Shaping a minibinder against an SCP2 domain

The surface this binder covers is a largely hydrophobic patch of helix side chains, bordered by a short loop and strands bearing positive charges. It belongs to an SCP2 domain-containing protein from Alphaproteobacteria. Every structure and binding effect described here is a computed prediction, not a measurement.

Target sequence: MALQDIAARLRKELETKTFSGSLKFDCGASGLIVLADGTATTEDRDADCTLRLTEDNLSNLLKGKLNPMTALVTGKIKLSGNPAVAMGLAKLLG

Starting binder, 71 residues: SEEERLLKMDAKDLKKMPQEDRMTKGAAILYAAKKRGDESKARKLLKEVEEIDEDPNFIELMRYLVKEFFN

Predicted complex (target, then binder):
């Protein structure tokens, strides 16, 4: 799933759900997504929390195929900034 | 083993790391403690982190993980 398709899916979730704060998914050379202000974009900006991961791991995370806690403890997701913001992601996707 | 090495790490070891690495390593240590049912180790590490570490986001993550793994 390409990052633009992932961003479009997140925008659709935000039509019926809320997300507080700003969260960046940093996929390195594959690009990034910033979830903020009721939308999701592929334009870089500062965010309250950054999750660094591969595009494949991001896709699996959104499909429910990658457990966020397992990903953190195994290093598949690298977290920086405010972790409370990342915890709000589970509510958005659940 | 890696689990045994992780369980020997303390808050001083973690403080030497950049935030991103601290969060990963701290999570791994607490998870190793969870697998062994060693709540005492986990809470001791959290207390030491709260006393030594200056990063409120790392402290918040560690508090959250102890709660999730043992409460």
């Amino acid at each position: 799933m390409a990052l633009q398709d992932i961003a479009a899916r997140l925008r659709k979730e935000l039509e019926t759900k809320t997300f507080s704060g700003s969260l960046k998914f940093d996929c390195g050379a594959s690009g990034l997504i910033v979830l903020a202000d009721g939308t999701a974009t592929t334009e870089d900006r500062d965010a309250d929390c950054t999750l660094r991961l591969t595009e494949d791991n991001l896709s699996n995370l959104l499909k429910g195929k990658l457990n966020p806690m397992t990903a953190l403890v195994t290093g598949k997701i690298k977290l920086s900034g405010n972790p409370a913001v990342a915890m709000g992601l589970a509510k958005l996707l659940g | 083993s890696e689990e045994e090495r992780l369980l020997k790490m303390d808050a001083k070891d973690l403080k030497k790391m950049p935030q991103e690495d601290r969060m990963t390593k701290g999570a791994a240590i607490l998870y190793a403690a969870k697998k062994r049912g060693d709540e005492s180790k986990a809470r001791k590490l959290l207390k030491e982190v709260e006393e030594i570490d200056e990063d409120p986001n790392f402290i918040e993550l560690m508090r959250y993980l102890v709660k999730e793994f043992f409460n």

The binder's helix 3 meets the target through positions 19, 20, 23, 27 and 31, and helix 5 through 57, 60, 61, 64 and 65. Mutations are always in the binder, and the residues they contact are the target's. Each candidate is built from and compared with the reference, the best design so far.

What happens on changing leucine 61 to phenylalanine and leucine 65 to phenylalanine? Result: the pair is predicted to be deleterious. Leu61 packed on the target's Leu72 and Pro83, and Leu65 on Met69. The candidate has no reliable docking arrangement, perhaps because two rings crowd this patch.

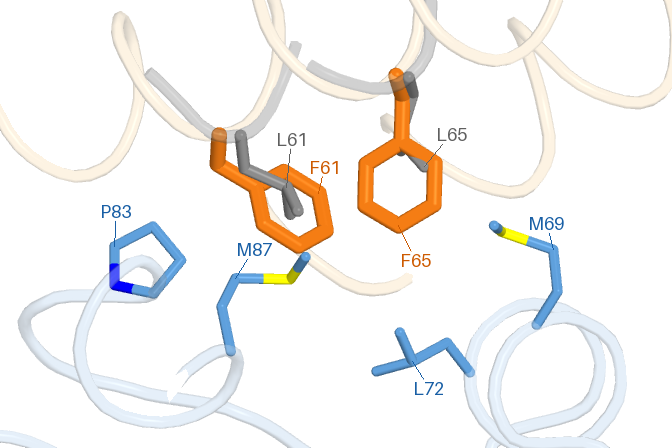
Phenylalanines at 61 and 65 near Met69, Leu72, Pro83 and Met87, with old side chains gray, new ones orange and target residues blue. Only one of the repeated predictions is pictured each time, with dashes for its possible hydrogen bonds; the text follows the consensus of the predictions, so the two can differ.

What about alanine 27 to leucine with asparagine 57 to threonine? Result: the predicted effect is negative. The binder sits differently, with position 27 moving from Leu72 to Pro83, Ala84 and Met87. Asn57 hydrogen-bonded to the Gly81 backbone and lay along Gly81, Asn82 and Pro83, whereas threonine only grazes Met69.

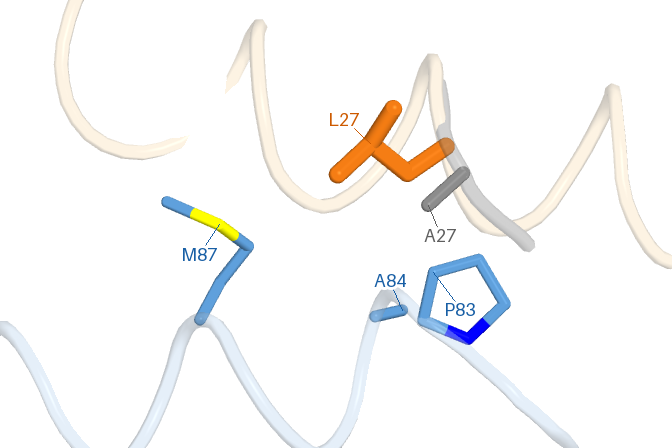
Alanine 27 to leucine, with the old binder overlaid on the new pose, beside Pro83, Ala84 and Met87.

How do asparagine 57 to glutamate and tyrosine 64 to glutamate fare? Result: they are predicted to be strongly deleterious. No dependable complex emerges. Glutamate cannot donate the hydrogen bond Asn57 likely offers the loop, and is a poor substitute for a ring against Met87.

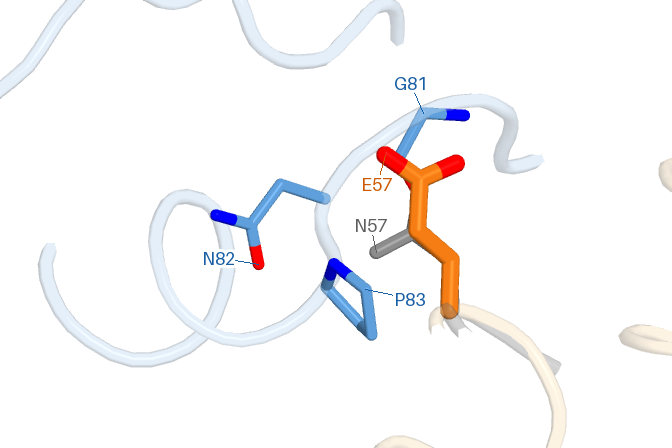
Asparagine 57 to glutamate beside Gly81, Asn82 and Pro83.

What does tyrosine 31 to aspartate do? Result: the predicted effect is strongly positive, and this becomes the reference. Both side chains touch Val73, while the binder's Leu65 gains a contact with Leu72. Removing a bulky ring may let the helices settle closer, though the contacts do not explain why a charge would suit this spot.

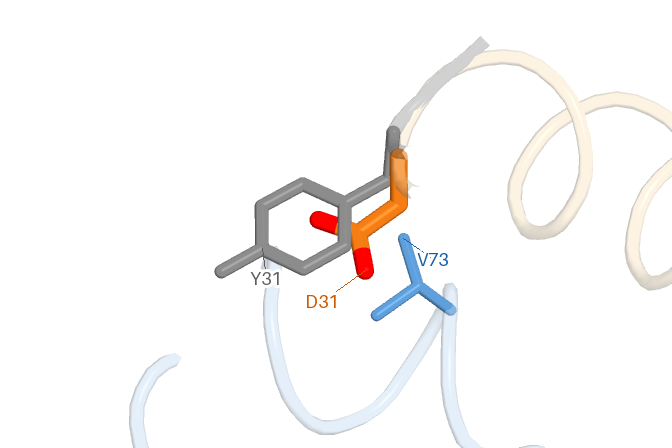
Tyrosine 31 to aspartate beside Val73.

And glutamate 20 to tyrosine with alanine 27 to methionine? Result: this candidate is predicted to be strongly deleterious. Its placement on the target is uncertain. Tyrosine cannot make Glu20's salt bridge with Arg52, and methionine may overfill the space where Ala27 meets Leu72 and Val73.

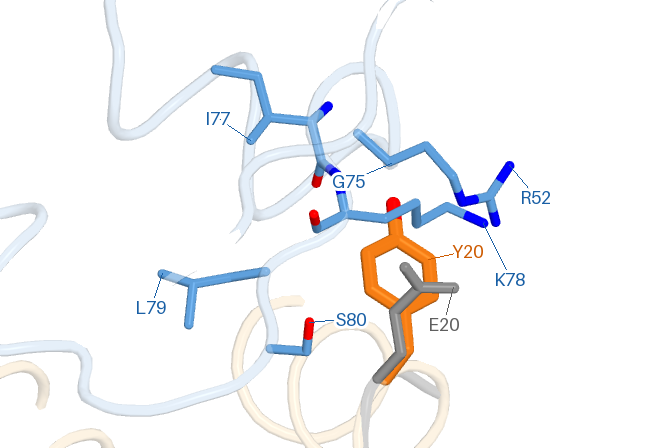
Glutamate 20 to tyrosine, overlaid on the earlier pose, near Arg52, Lys78 and Leu79.

What comes of alanine 33 to leucine and glutamate 60 to leucine? Result: the pair is predicted to be beneficial, and both are carried forward. Position 33, in helix 3, has no lasting target contact either way. Leu60 keeps glutamate's contact with Pro83 and adds Ala84. A nonpolar side chain plausibly suits these nonpolar partners, but neither mutation is tested alone.

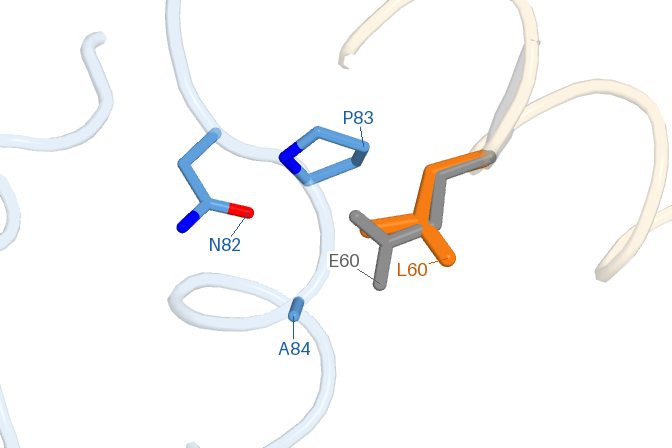
Glutamate 60 to leucine beside Asn82, Pro83 and Ala84.

How does alanine 27 to glutamate turn out? Result: the predicted effect is strongly negative. The model no longer places the binder with confidence. Ala27 rests on hydrophobic Leu72 and Val73, and as all three replacements tried here are larger, lack of room is a plausible shared problem, with charge adding to it.

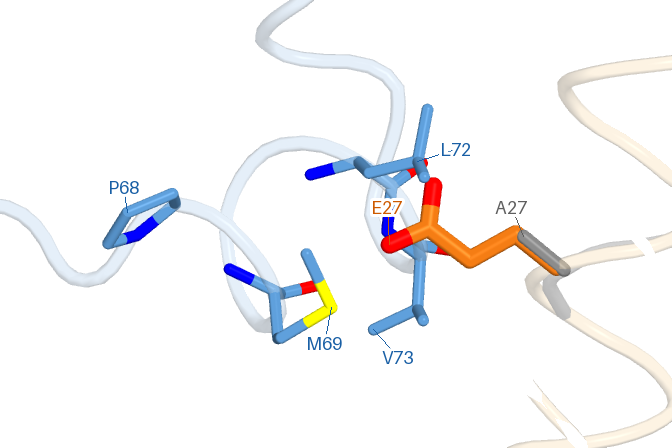
Alanine 27 to glutamate, overlaid on the earlier pose, near Met69, Leu72 and Val73.

What about glutamate 20 to glutamine? Result: it is predicted to be strongly deleterious. Glutamine still lies against Lys78, but the Arg52 salt bridge becomes a hydrogen bond, and the binder's Leu60 loses Ala84. With the shape nearly unchanged, the missing charge is the likely cause.

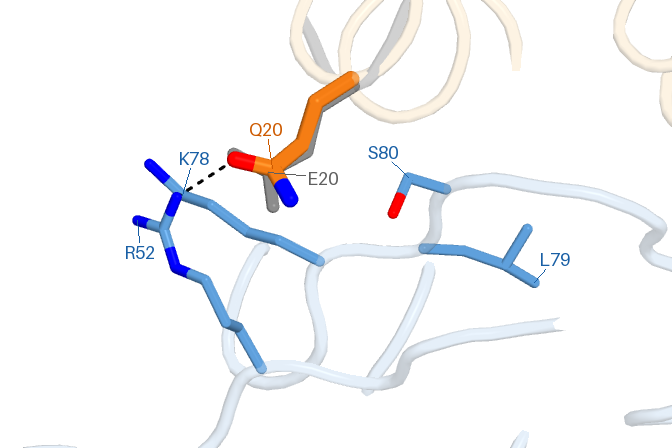
Glutamate 20 to glutamine beside Arg52, Lys78, Leu79 and Ser80.

What follows from aspartate 31 to lysine and leucine 65 to lysine? Result: the predicted effect is strongly negative. The old residues touched Val73 and Leu72 respectively, and the candidate finds no convincing fit. Long, charged side chains probably sit poorly on this greasy helix.

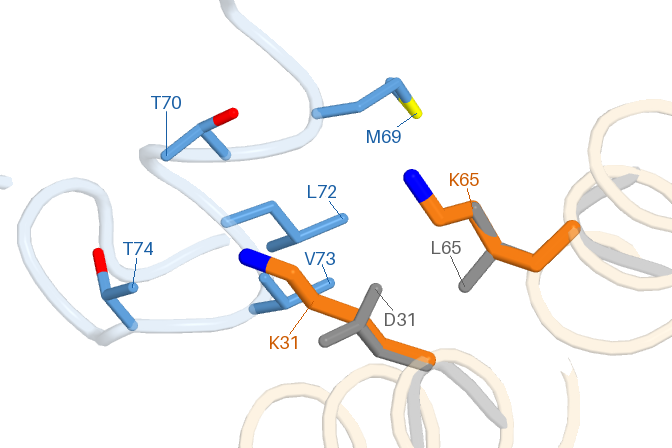
Lysines at 31 and 65, overlaid on the earlier pose, near Met69, Leu72 and Val73.

How does glutamate 20 to aspartate compare? Result: this is predicted to be strongly deleterious. The Arg52 salt bridge survives and the binder's Leu61 gains Leu72, but the shorter side chain no longer lies against Lys78. Position 20 appears to need reach as well as charge.

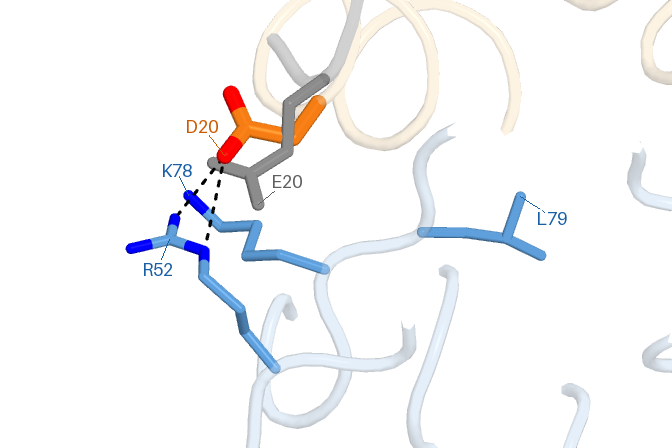
Glutamate 20 to aspartate beside Arg52, Lys78 and Leu79.

What of leucine 60 to methionine with tyrosine 64 to phenylalanine? Result: the pair is predicted to be neutral, so the reference stays. Position 60 still covers Pro83 and Ala84, and position 64 Met69 and Met87. This suggests that tyrosine's hydroxyl contributes little.

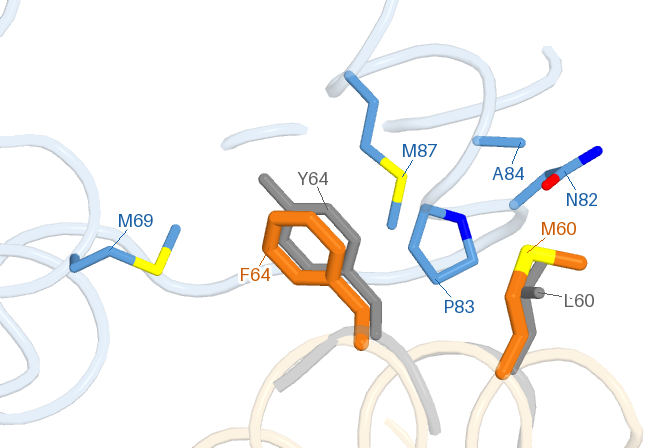
Methionine 60 and phenylalanine 64 near Met69, Pro83, Ala84 and Met87.

And glutamine 19 to tyrosine with glutamate 20 to glutamine? Result: the predicted effect is strongly negative. Tyr19 leans on Ser80 without glutamine's hydrogen bond to the Gly81 backbone, and Gln20 trades Arg52 and Lys78 for a bond to the Leu79 backbone. The binder's Met23, Asn57 and Leu60 also shed contacts. Gln20 was costly alone, so tyrosine's share is unclear.

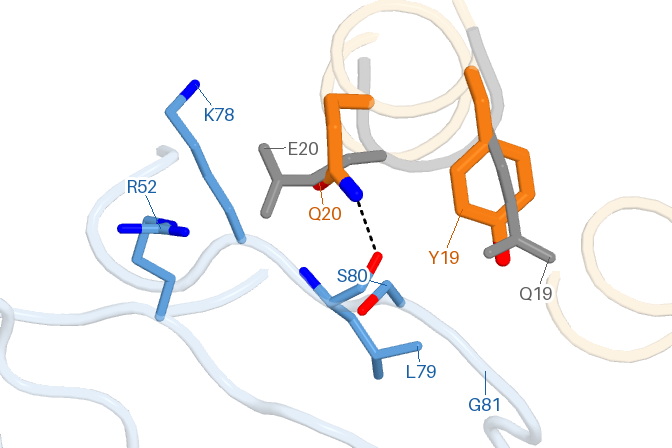
Tyrosine 19 and glutamine 20 near Arg52, Lys78, Ser80 and Gly81.

What do glutamine 19 to histidine and asparagine 57 to glutamate do? Result: together they are predicted to be strongly deleterious. Both hydrogen bonds to Gly81 disappear, as His19 makes no steady contact and Glu57 ends up on Met69. The binder's Met23, Leu60 and Leu65 lose packing too, suggesting that those bonds help hold the helices in register.

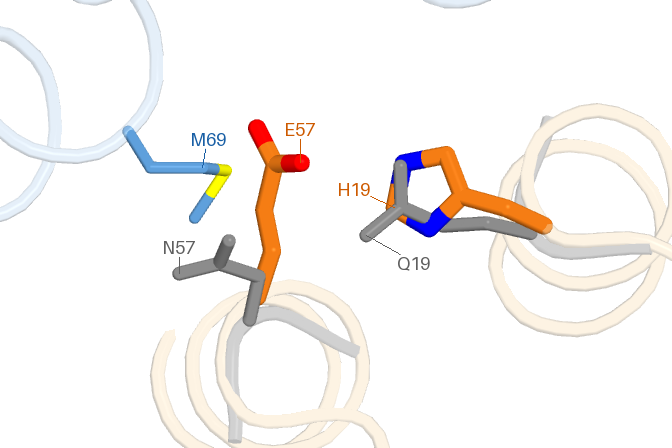
Histidine 19 and glutamate 57, with the old binder overlaid on the new pose and Met69 drawn.

How does glutamine 19 to aspartate fare? Result: the predicted effect is strongly negative. The Gly81 hydrogen bond goes and nothing stable replaces it. Aspartate is shorter and cannot donate to a backbone carbonyl, which probably explains the loss.

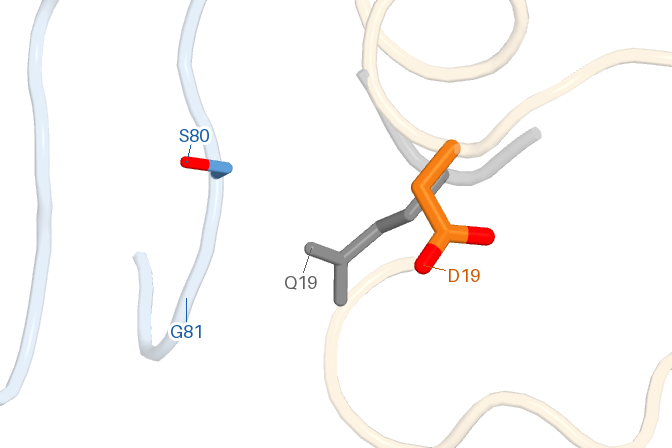
Glutamine 19 to aspartate beside Ser80 and Gly81.

What about methionine 23 to isoleucine and tyrosine 64 to asparagine? Result: the candidate is predicted to be strongly deleterious. No trustworthy arrangement is found. Branched isoleucine may not reach Leu79 as flexible methionine does, and small, polar asparagine offers little to Met69 and Met87.

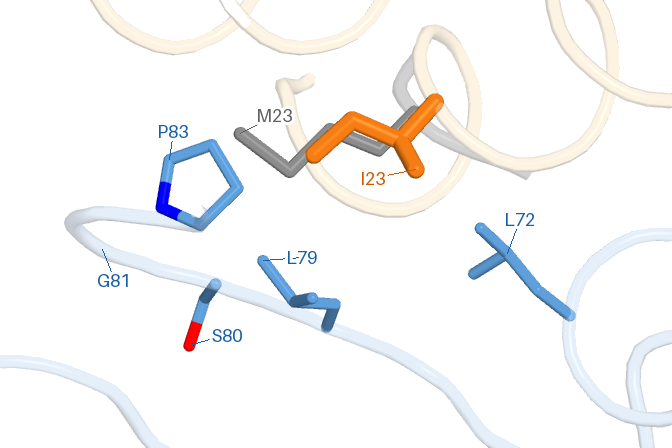
Methionine 23 to isoleucine near Leu72, Leu79 and Pro83.

What happens with leucine 60 to isoleucine and leucine 65 to phenylalanine? Result: the predicted effect is positive, making this the reference. Ile60 keeps Pro83 but gives up Ala84, while Phe65 spans Met69 as well as Leu72. The binder's Leu61 gains Leu72 and its Glu68 gains Met69. The ring may fill this patch better, though its effect is not isolated. Its earlier poor showing could reflect the accompanying Phe61 or the different background.

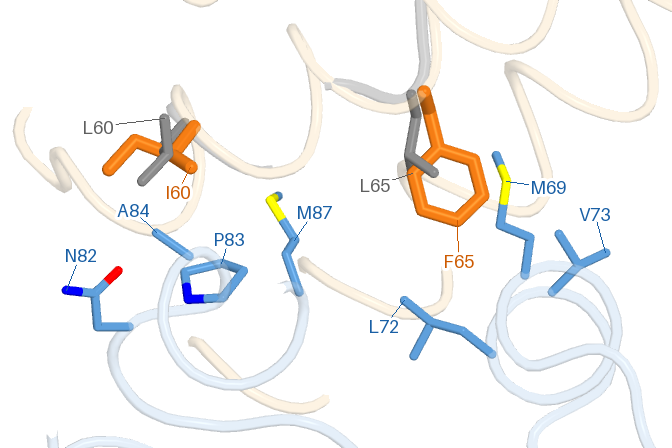
Isoleucine 60 and phenylalanine 65 near Met69, Leu72, Pro83 and Ala84.

And isoleucine 60 to valine? Result: it is predicted to be neutral, and isoleucine stays. Both pack on Pro83, so the extra methyl group seems dispensable.

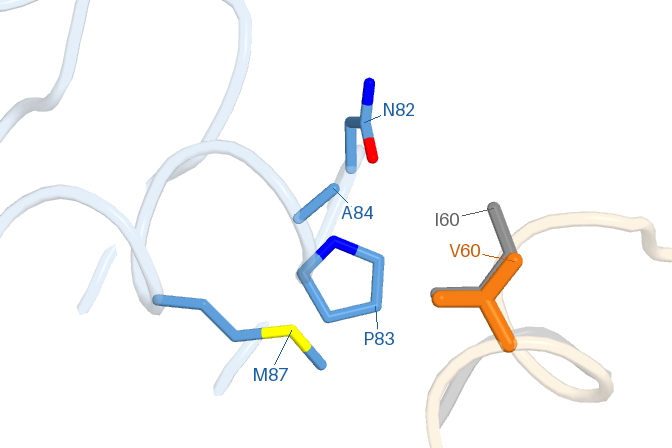
Isoleucine 60 to valine near Asn82, Pro83, Ala84 and Met87.

What does glutamate 20 to serine do? Result: the predicted effect is negative. Serine hydrogen-bonds to the Leu79 backbone but engages neither Arg52 nor Lys78, apparently an incomplete exchange for a long, charged side chain.

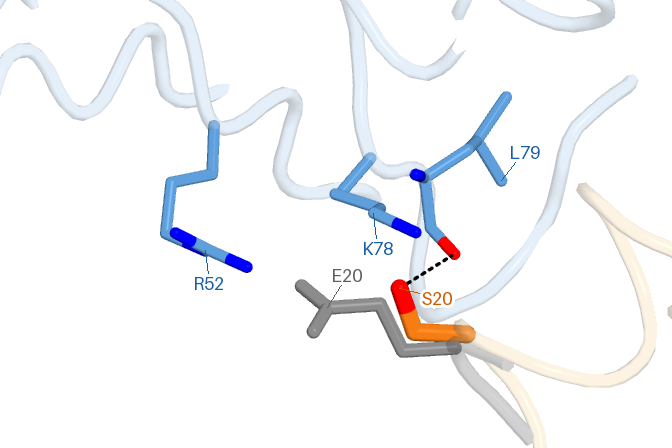
Glutamate 20 to serine beside Arg52, Lys78 and Leu79.

How do methionine 23 to asparagine and phenylalanine 65 to methionine turn out? Result: the pair is predicted to be deleterious. Asn23 swaps packing on Leu79 for a hydrogen bond to its backbone. Met65 keeps Met69 but loses Leu72, and the binder's Glu68 leaves Met69. Reduced hydrophobic contact at either position could be responsible.

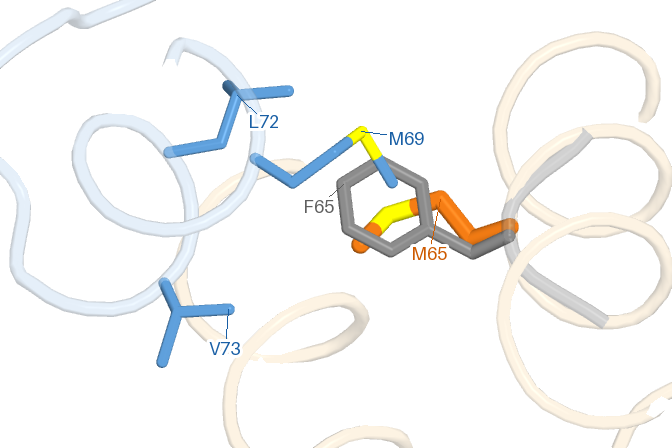
Phenylalanine 65 to methionine beside Met69, Leu72 and Val73.

The best design overall carries tyrosine 31 to aspartate, alanine 33 to leucine, glutamate 60 to isoleucine and leucine 65 to phenylalanine. It is predicted to bind far better than the start, with a confidently modelled interface.

Final binder: SEEERLLKMDAKDLKKMPQEDRMTKGAAILDALKKRGDESKARKLLKEVEEIDEDPNFIILMRYFVKEFFN

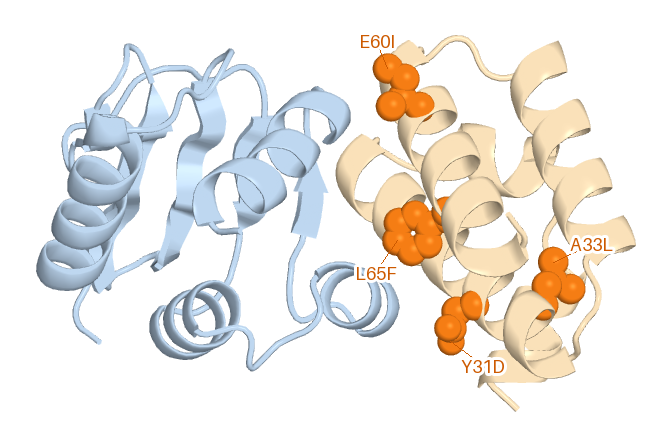
The final complex, with the target pale blue, the binder pale orange and side chains changed from the start as orange spheres.

Along the target's strands and loop, the predictions favor precise polar partners: the binder's Glu20 for its charge at Arg52 and its reach along Lys78, and its Gln19 and Asn57 for hydrogen bonds to the Gly81 backbone. Even close relatives of Glu20 fare badly, as does aspartate at 19.

Elsewhere they favor fitted hydrophobic packing: methionine at 23 on Leu79, a small alanine at 27 against Leu72 and Val73, leucine at 61 on Leu72 and Pro83, and aromatic rings at 64 and 65 over Met69, Met87 and Leu72. The binder's Glu68 and Phe69 also touch the target's Met69. Position 60 accepts several aliphatic side chains on Pro83, and position 31 prefers compact aspartate to tyrosine beside Val73. The changes to avoid are bulk or charge at 27 and, on the evidence of paired mutations, a ring at 61 or strongly polar residues at 64 and 65.